User: Which surface does this antibody Fv cover on its target, an S1 motif domain-containing protein from Actinomycetes?

Target sequence: MGSLVVGRVVAIFNWGVIVDIGLSKVGLIDALYVDDEDKYEPGAEVAAYLESLDSMKDKYILRPPHQTSLAERLRNKGYDV

Starting Fv: VH: QVQLQQPGAELVKPGASVKLSCKASGYTFILYSINWVKQRPGQGLEWIGNIFSFNGRTNYNERFKSKATLTVDTSSSTAYMQLSSLTSDDSAVYYCARDMRGEGGFDYWGQGTLVTVSA VL: EIVMTQAAPSVPVTPGESVSISCRSSKSLQIIDGVSYLYWFLQRPGQSPQLLIYRNTNRASGVPDRFSGSGSGTAFTLRISRVEAEDVGVYYCLQELELPATFGAGTKLELK

Here is the predicted structure of the unmutated complex.
């Protein structure tokens, strides 16, 4: 975990971007990592850090390399996490 | 207890605007998007658009792009939809609904606001 | 825009019977993980819609196990075993795979 992986965008939902990372499960870039300037398109190649496996969602959780951790992003918005 | 609180009714005149509220409680508001759904009396559900509370990013159904404007106020955990240039076709119940994070689907809904546009 | 079709506008039922409600999409809702991203809702008379099924086969919290979703790709079925009076209402399918998100027109479950 924490490894940089390269994958291909499969689907773009309101709640996140699904990425084929060549593993048994797909990756998810949570919508919390998607700002207005971030443009994702189906079929595009992306790199991301493999942060964890969310067993409830059955997906690998991915963080784009230009984004800080979700906890840090929430703290920057004034939330205790 | 997740709740989305909406006012029950709004009576408005043709050509006016109305701003509908959706106050969230029981969860961390900025982690989720809010979807808005229209339902005319006795009819089905129609997606208007959504707004992501974290950064205010929106997506609109093209049919509603010139009708609806979505905003959030994170300090009050409230989402808003403004409907402009109202006509009788806008008379409907308007729901707000939370998108289930990472899963999709609208897991919690407000009770809806009945908007009546009366000449 | 993905069109969601619920061919039956209503389905009559006697309490205790099992019923199936169909939904078809104009484009496959299945992606590379083998999961179809199809959602089912119930709207009881005078109430807001309630999520029943997410990602085709998963029951939402508090939903009885007599509700089950099946199908894949473009054809989906909601099955309700041993229908109860509280199951009366309108059932909608939803897709969010492509914007705009779209609902089926609804299927009303009515007591005979």
């Amino acid at each position: 975990m924490g490894s940089l992986v390269v994958g291909r965008v499969v689907a773009i939902f309101n709640w996140g971007v699904i990425v084929d990372i060549g593993l048994s499960k797909v990756g998810l870039i949570d919508a919390l990592y998607v700002d207005d300037e971030d443009k994702y398109e189906p079929g595009a190649e992306v790199a991301a850090y493999l942060e964890s496996l969310d067993s409830m969602k059955d997906k690998y959780i991915l963080r784009p390399p230009h984004q800080t951790s979700l906890a840090e992003r929430l703290r920057n918005k004034g939330y205790d996490v | 207890q997740v709740q989305l609180q909406q006012p029950g009714a709004e009576l408005v005149k043709p050509g006016a605007s109305v701003k509908l509220s959706c106050k969230a409680s029981g969860y961390t508001f900025i982690l989720y998007s809010i979807n808005w759904v229209k339902q005319r009396p006795g009819q089905g559900l129609e997606w208007i658009g959504n707004i992501f509370s974290f950064n205010g990013r929106t997506n609109y159904n093209e049919r509603f792009k010139s009708k609806a404007t979505l905003t959030v106020d994170t300090s009050s955990s409230t989402a808003y939809m403004q409907l402009s240039s109202l006509t009788s076709d806008d008379s409907a119940v308007y729901y707000c609904a939370r998108d289930m994070r990472g899963e999709g689907g609208f897991d919690y809904w407000g009770q809806g606001t009945l908007v009546t546009v009366s000449a | 825009e993905i069109v969601m079709t619920q061919a039956a506008p209503s389905v009559p039922v006697t309490p205790g019977e099992s019923v199936s409600i169909s939904c078809r999409s104009s484009k496959s809702l299945q992606i590379i993980d083998g999961v179809s991203y199809l959602y089912w809702f119930l709207q009881r008379p005078g109430q807001s819609p309630q999520l029943l099924i997410y990602r085709n086969t998963n029951r939402a919290s508090g939903v009885p196990d007599r509700f089950s979703g099946s199908g894949s790709g473009t054809a989906f079925t909601l099955r309700i075993s041993r229908v109860e009076a509280e199951d009366v209402g309108v059932y909608y399918c939803l897709q969010e795979l492509e914007l705009p998100a779209t609902f089926g027109a609804g299927t009303k479950l009515e007591l005979k």

Reply: The light chain covers strands and loops around Phe13, Trp15 and Lys59, while the heavy chain spans Asn14, Asp30, Leu32 and a helix bearing Leu74 and Lys77. Antibody residues carry H: or L:, numbered sequentially along each chain, and target residues have no prefix. All structures and binding outcomes here are predictions, untested by experiment. Each mutant is built on and compared with the reference, the best design so far.

User: What happens with lysine in place of H:Arg101 and asparagine in place of L:Tyr39?

Reply: Predicted binding is about unchanged, so the reference stays. Lysine keeps the positive charge and the CDR-H3 salt bridge to Asp30, and the lost tyrosine only grazed Trp15.

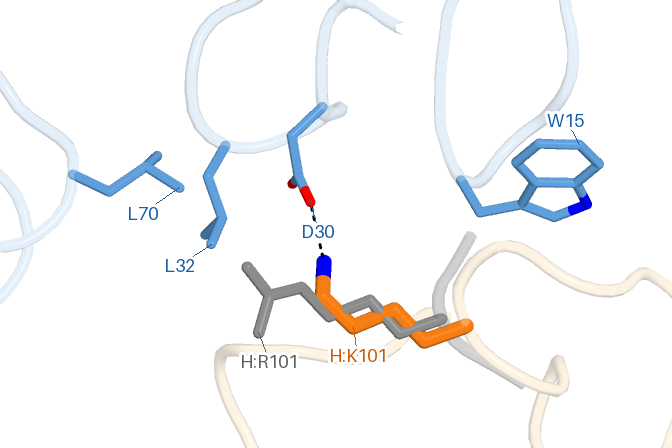
Lysine in place of H:Arg101 near Asp30, with the old side chain gray, the new orange and the target blue. Each close-up shows one of several predicted models, with close polar atoms joined by dashes; the text counts only contacts that most of the models share.

User: And proline in place of H:Phe54, with valine in place of L:Tyr37?

Reply: This mutant underperforms in silico. In CDR-H2, proline keeps Leu32 but loses Arg73 and Lys77, including a backbone hydrogen bond. In CDR-L1, valine keeps Phe13 but loses Trp15 and the hydrogen bond to Lys59. Both probably lack the rings' reach.

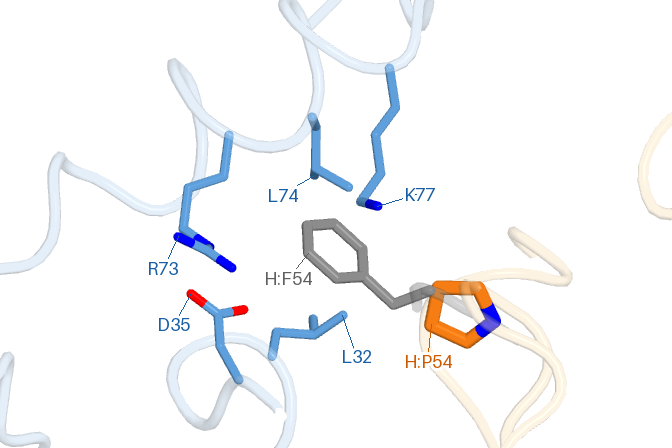
Proline in place of H:Phe54, with Leu32, Arg73 and Lys77.

User: What about aspartate in place of H:Phe52 and isoleucine in place of H:Phe54?

Reply: It is a far poorer predicted binder, with no reliable placement on the target. Both rings lay against Leu32, and H:Phe52 also against Ala31, nonpolar surroundings that plausibly disfavor a charge.

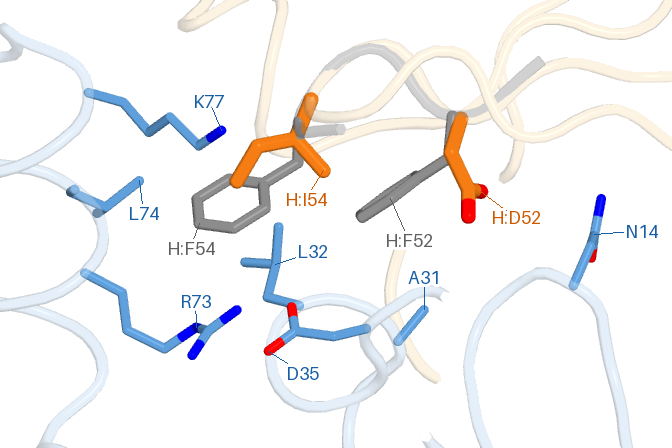
Aspartate in place of H:Phe52 and isoleucine in place of H:Phe54, with Ala31 and Leu32.

User: How does tyrosine fare in place of both H:Ile30 and H:Asp99?

Reply: It underperforms in silico. H:Tyr99 settles against Trp15, which aspartate only brushed, but H:Tyr30 in CDR-H1 keeps Tyr79 while losing Leu74 and Lys77. The ring may fit that helix poorly.

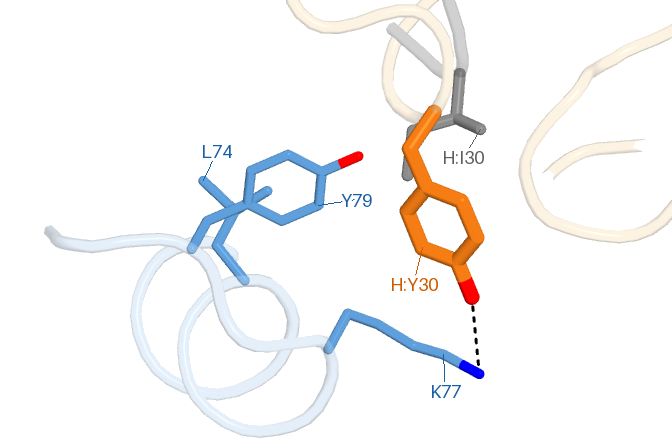
Tyrosine in place of H:Ile30, with Leu74, Lys77 and Tyr79.

User: Suppose there is proline in place of H:Phe52 and tyrosine in place of H:Arg101?

Reply: The result is a poorer predicted binder. Proline gives up Ala31 and Leu32, and tyrosine meets Asp30 with a neutral hydrogen bond instead of a salt bridge. Either loss could matter.

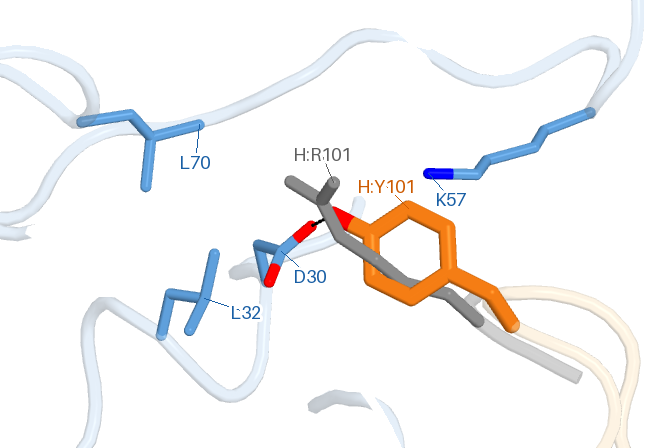
Tyrosine in place of H:Arg101, with Asp30 and Leu32.

User: What of leucine in place of H:Phe54 and isoleucine in place of L:Arg55?

Reply: In silico, the pair underperforms. Leucine holds Leu32 and Lys77 but misses Arg73, and H:Phe52 slips off Leu32. Isoleucine removes a positive charge near Lys59, but any relief seems outweighed.

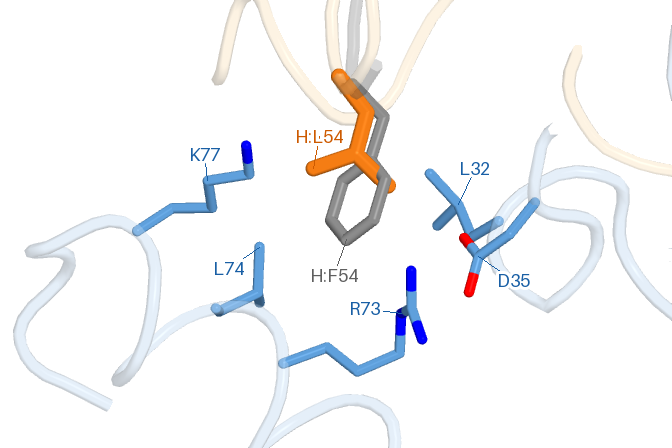
Leucine in place of H:Phe54, with Leu32, Arg73 and Lys77.

User: How about phenylalanine in place of L:Leu97 and arginine in place of L:Leu99?

Reply: This mutant outperforms in silico and becomes the reference. In CDR-L3, phenylalanine keeps the Phe13 contact, now ring against ring. Arginine hydrogen-bonds to Asn14, which leucine hardly reached, while H:Asn50 loses its bond there. Either substitution could explain the gain.

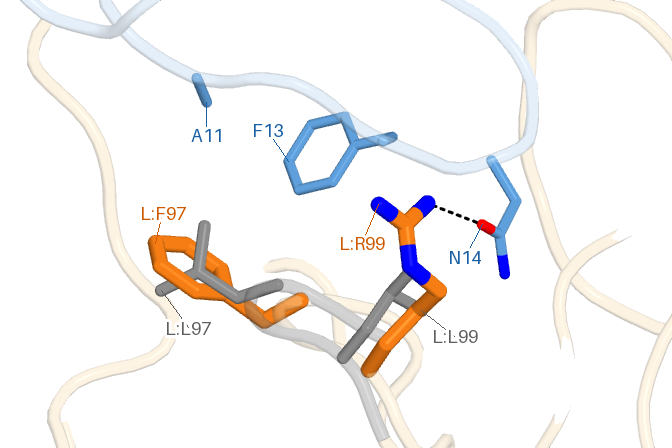
Phenylalanine in place of L:Leu97 and arginine in place of L:Leu99, with Phe13 and Asn14.

User: And phenylalanine in place of H:Asp99, with leucine in place of L:Tyr37?

Reply: It underperforms badly in silico, yielding no dependable complex. The tyrosine rested against Phe13 and Trp15, and the aspartate skimmed Trp15, so the pair may disturb the fit around that tryptophan.

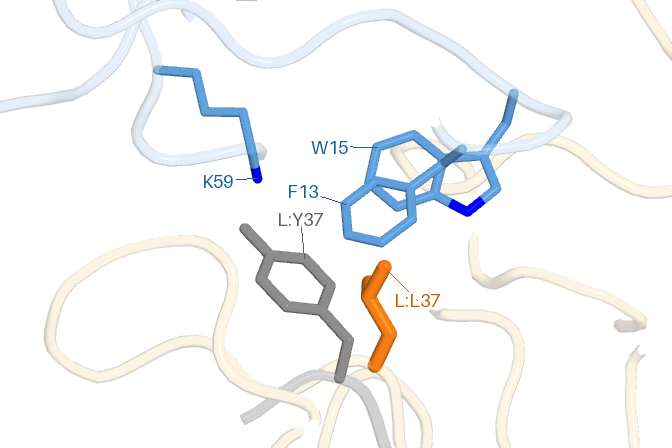
Leucine in place of L:Tyr37, laid onto the earlier design's pose, with Phe13, Trp15 and Lys59.

User: What comes of threonine in place of H:Gly102 and tryptophan in place of L:Glu96?

Reply: A poorer predicted binder. Both turn glancing contacts into closer ones, threonine with Leu28 and Lys57, tryptophan with Asn14 and Trp15, though H:Phe54 loses Leu74. The contacts do not clearly explain the decline.

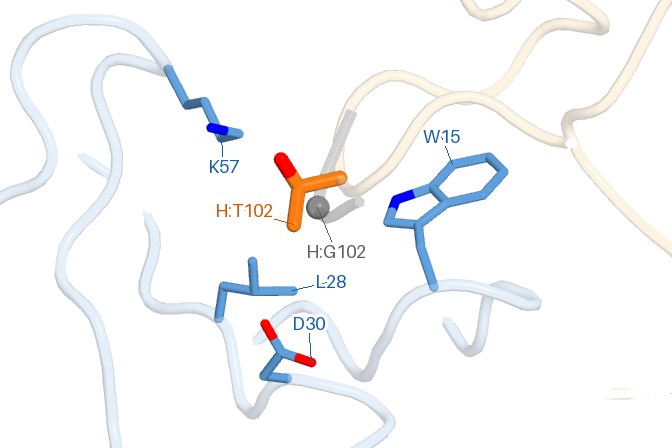
Threonine in place of H:Gly102, with Leu28 and Lys57.

User: What about glutamine in place of H:Leu31 and lysine in place of L:Tyr39?

Reply: This is a much poorer predicted binder. Glutamine still touches Leu74, while lysine loses a faint Trp15 contact. Such small changes hardly explain the drop, though polar groups may sit poorly in these nonpolar spots.

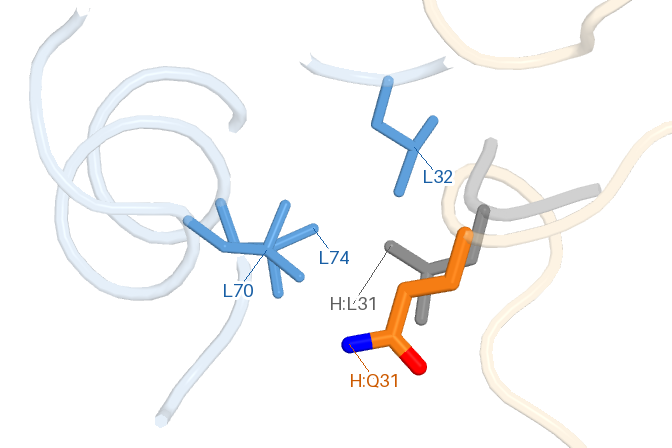
Glutamine in place of H:Leu31, with Leu32 and Leu74.

User: And isoleucine in place of H:Leu31, with proline in place of L:Ile31?

Reply: The mutant underperforms in silico. Isoleucine trades Leu74 for Leu32, and proline abandons Val10 and Ile18, probably costing the light chain useful hydrophobic contact.

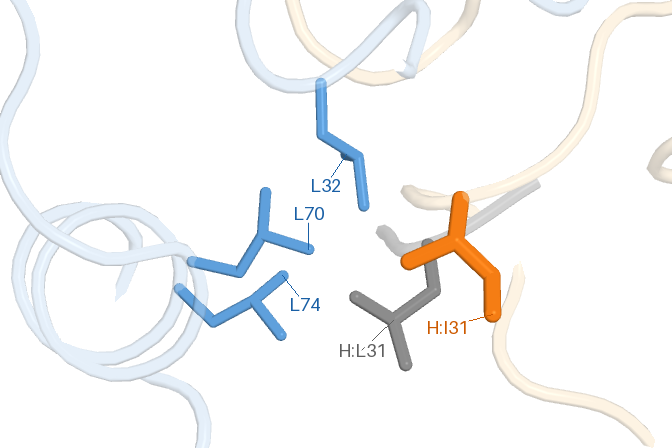
Isoleucine in place of H:Leu31, with Leu32 and Leu74.

User: How does histidine do in place of both H:Phe54 and H:Asp99?

Reply: It gives a better predicted binder, which becomes the reference. H:His99 lies against Asn14 and Trp15, where aspartate had little contact. H:His54 keeps Leu32 but loses Arg73, Leu74 and Lys77. That suggests the gain comes from H:His99, whose polar ring could suit both an amide and an indole.

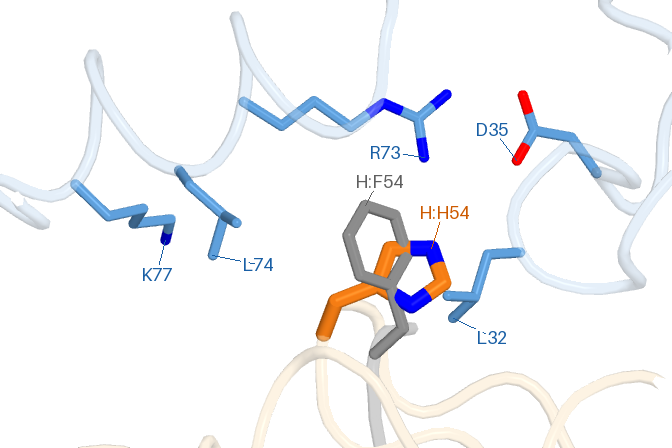
Histidine in place of H:Phe54, with Leu32, Arg73, Leu74 and Lys77.

User: What if there is leucine in place of H:His99 and tryptophan in place of H:Gly104?

Reply: The mutant underperforms heavily in silico, and its position on the target is uncertain. The histidine ring against Asn14 and Trp15 is gone, and tryptophan may crowd the spot where glycine skirted Trp15.

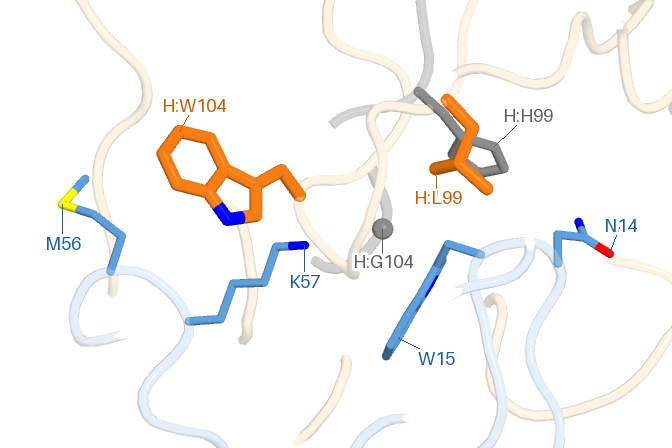
Leucine in place of H:His99 and tryptophan in place of H:Gly104, with Asn14 and Trp15.

User: How about methionine in place of H:Leu31 and serine in place of H:Asn55?

Reply: Together they make a poorer predicted binder. Methionine keeps Leu74 but loses Leu32, while serine drops a light contact with Asp35. Leucine's shape may bridge the two target leucines better.

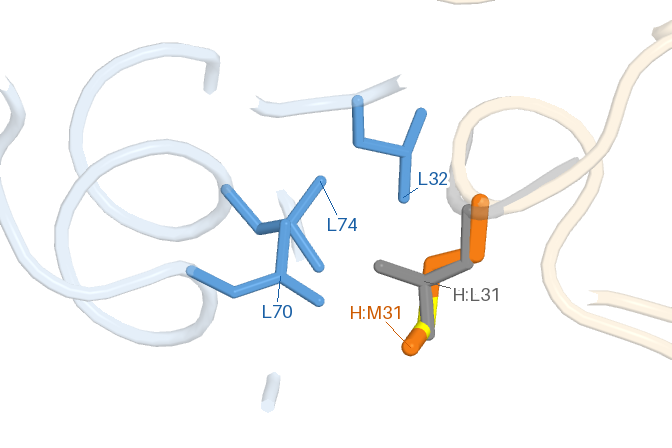
Methionine in place of H:Leu31, with Leu32 and Leu74.

User: And proline in place of H:Ile30, with valine in place of L:Ile32?

Reply: This underperforms in silico. Proline retains Leu74 and Tyr79 but not Lys77, and valine loosens the contact with Val10. Both may be slightly too short.

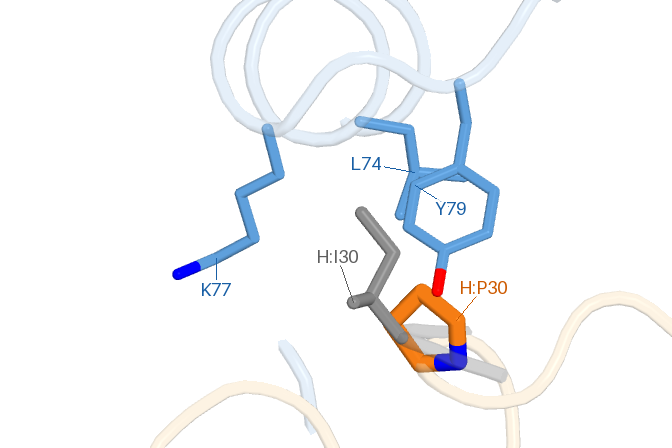
Proline in place of H:Ile30, with Leu74, Lys77 and Tyr79.

User: What about phenylalanine in place of H:Gly102 and leucine in place of L:Tyr37?

Reply: It is a far poorer predicted binder, with no trustworthy binding geometry. A ring may not fit where glycine passed Trp15 and Leu28, and leucine cannot supply tyrosine's hydrogen bond to Lys59.

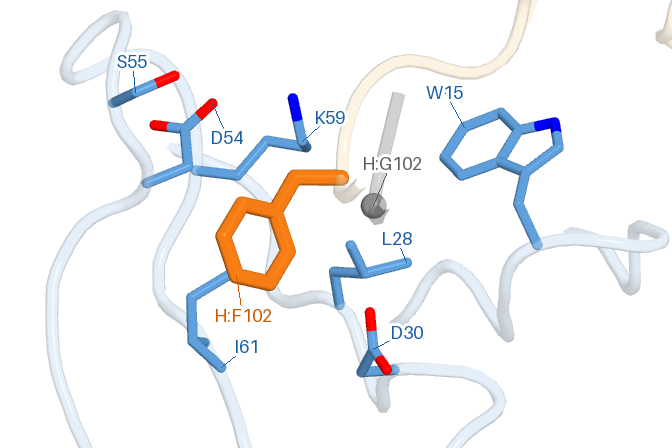
Phenylalanine in place of H:Gly102, with Trp15, Leu28 and Lys59.

User: What happens with valine in place of H:Arg101 and aspartate in place of H:Glu103?

Reply: The pair underperforms by a wide margin in silico. Valine touches Lys57 but forfeits the Asp30 salt bridge, and the shorter aspartate only brushes Lys57, where glutamate rested. Since lysine was tolerated at H:101, the lost charge is a likely cause.

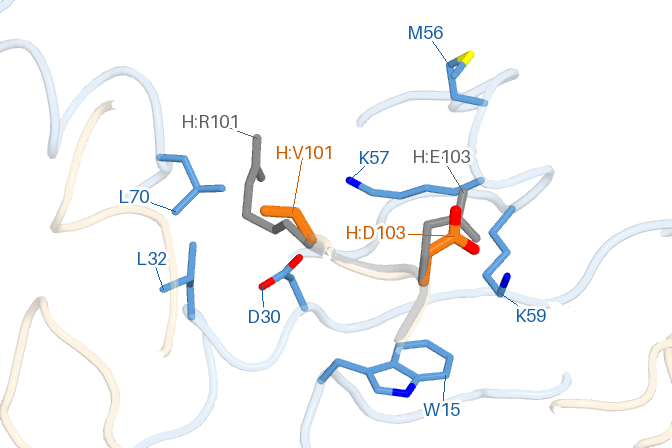
Valine in place of H:Arg101 and aspartate in place of H:Glu103, with Asp30 and Lys57.

User: And phenylalanine in place of H:His54, with glutamine in place of L:Pro100?

Reply: This is a far better predicted binder and becomes the reference. Besides touching Leu32, phenylalanine regains Arg73 and Lys77, including the backbone hydrogen bond. Glutamine grazes Asn14, where proline had no lasting contact, and H:Asn59 gains a hydrogen bond there. The restored ring probably helps, but glutamine may also reshape CDR-L3.

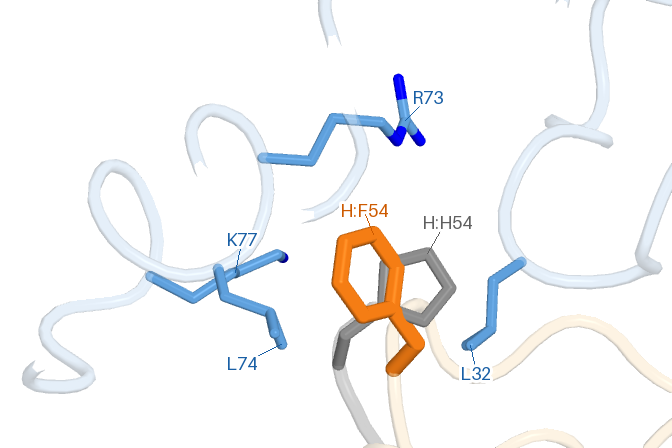
Phenylalanine in place of H:His54, with Leu32, Arg73 and Lys77.

User: Which design is best overall?

Reply: That last mutant, which far outperforms the start in silico and has a confidently modelled interface. It carries forward H:His99, L:Phe97, L:Arg99 and L:Gln100.

Its sequence: VH: QVQLQQPGAELVKPGASVKLSCKASGYTFILYSINWVKQRPGQGLEWIGNIFSFNGRTNYNERFKSKATLTVDTSSSTAYMQLSSLTSDDSAVYYCARHMRGEGGFDYWGQGTLVTVSA VL: EIVMTQAAPSVPVTPGESVSISCRSSKSLQIIDGVSYLYWFLQRPGQSPQLLIYRNTNRASGVPDRFSGSGSGTAFTLRISRVEAEDVGVYYCLQEFERQATFGAGTKLELK

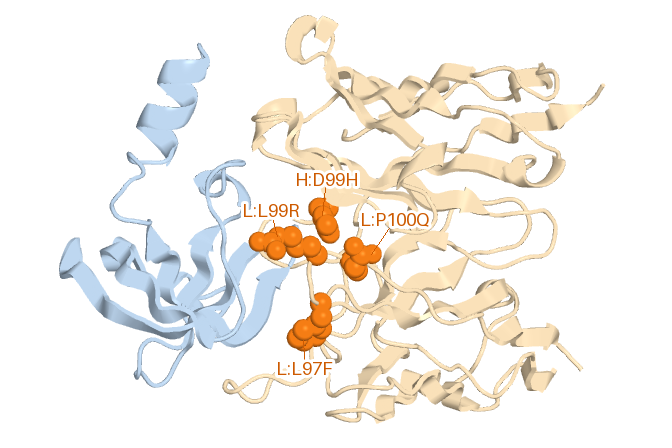
The final complex, with the target pale blue, the binder pale orange and side chains differing from the start as orange spheres.

User: What does this target want from a binder?

Reply: Because substitutions came in pairs, individual preferences are inferences. The predictions favor hydrophobic cover around Leu32 and the helix, with phenylalanine at H:52 and H:54, isoleucine at H:30 and leucine at H:31. Asp30 calls for a positive charge at H:101.

Around Phe13 and Trp15, they favor rings: tyrosine at L:37, which also hydrogen-bonds to Lys59, phenylalanine at L:97 and histidine at H:99. Asn14 suits polar neighbors such as H:Asn59 and L:Arg99, whose backbone also pairs with Ile12 in the final model.

They argue against enlarging H:Gly102 or H:Gly104, shortening L:Tyr37, removing the charge at H:101, or putting tyrosine, phenylalanine or leucine at H:99.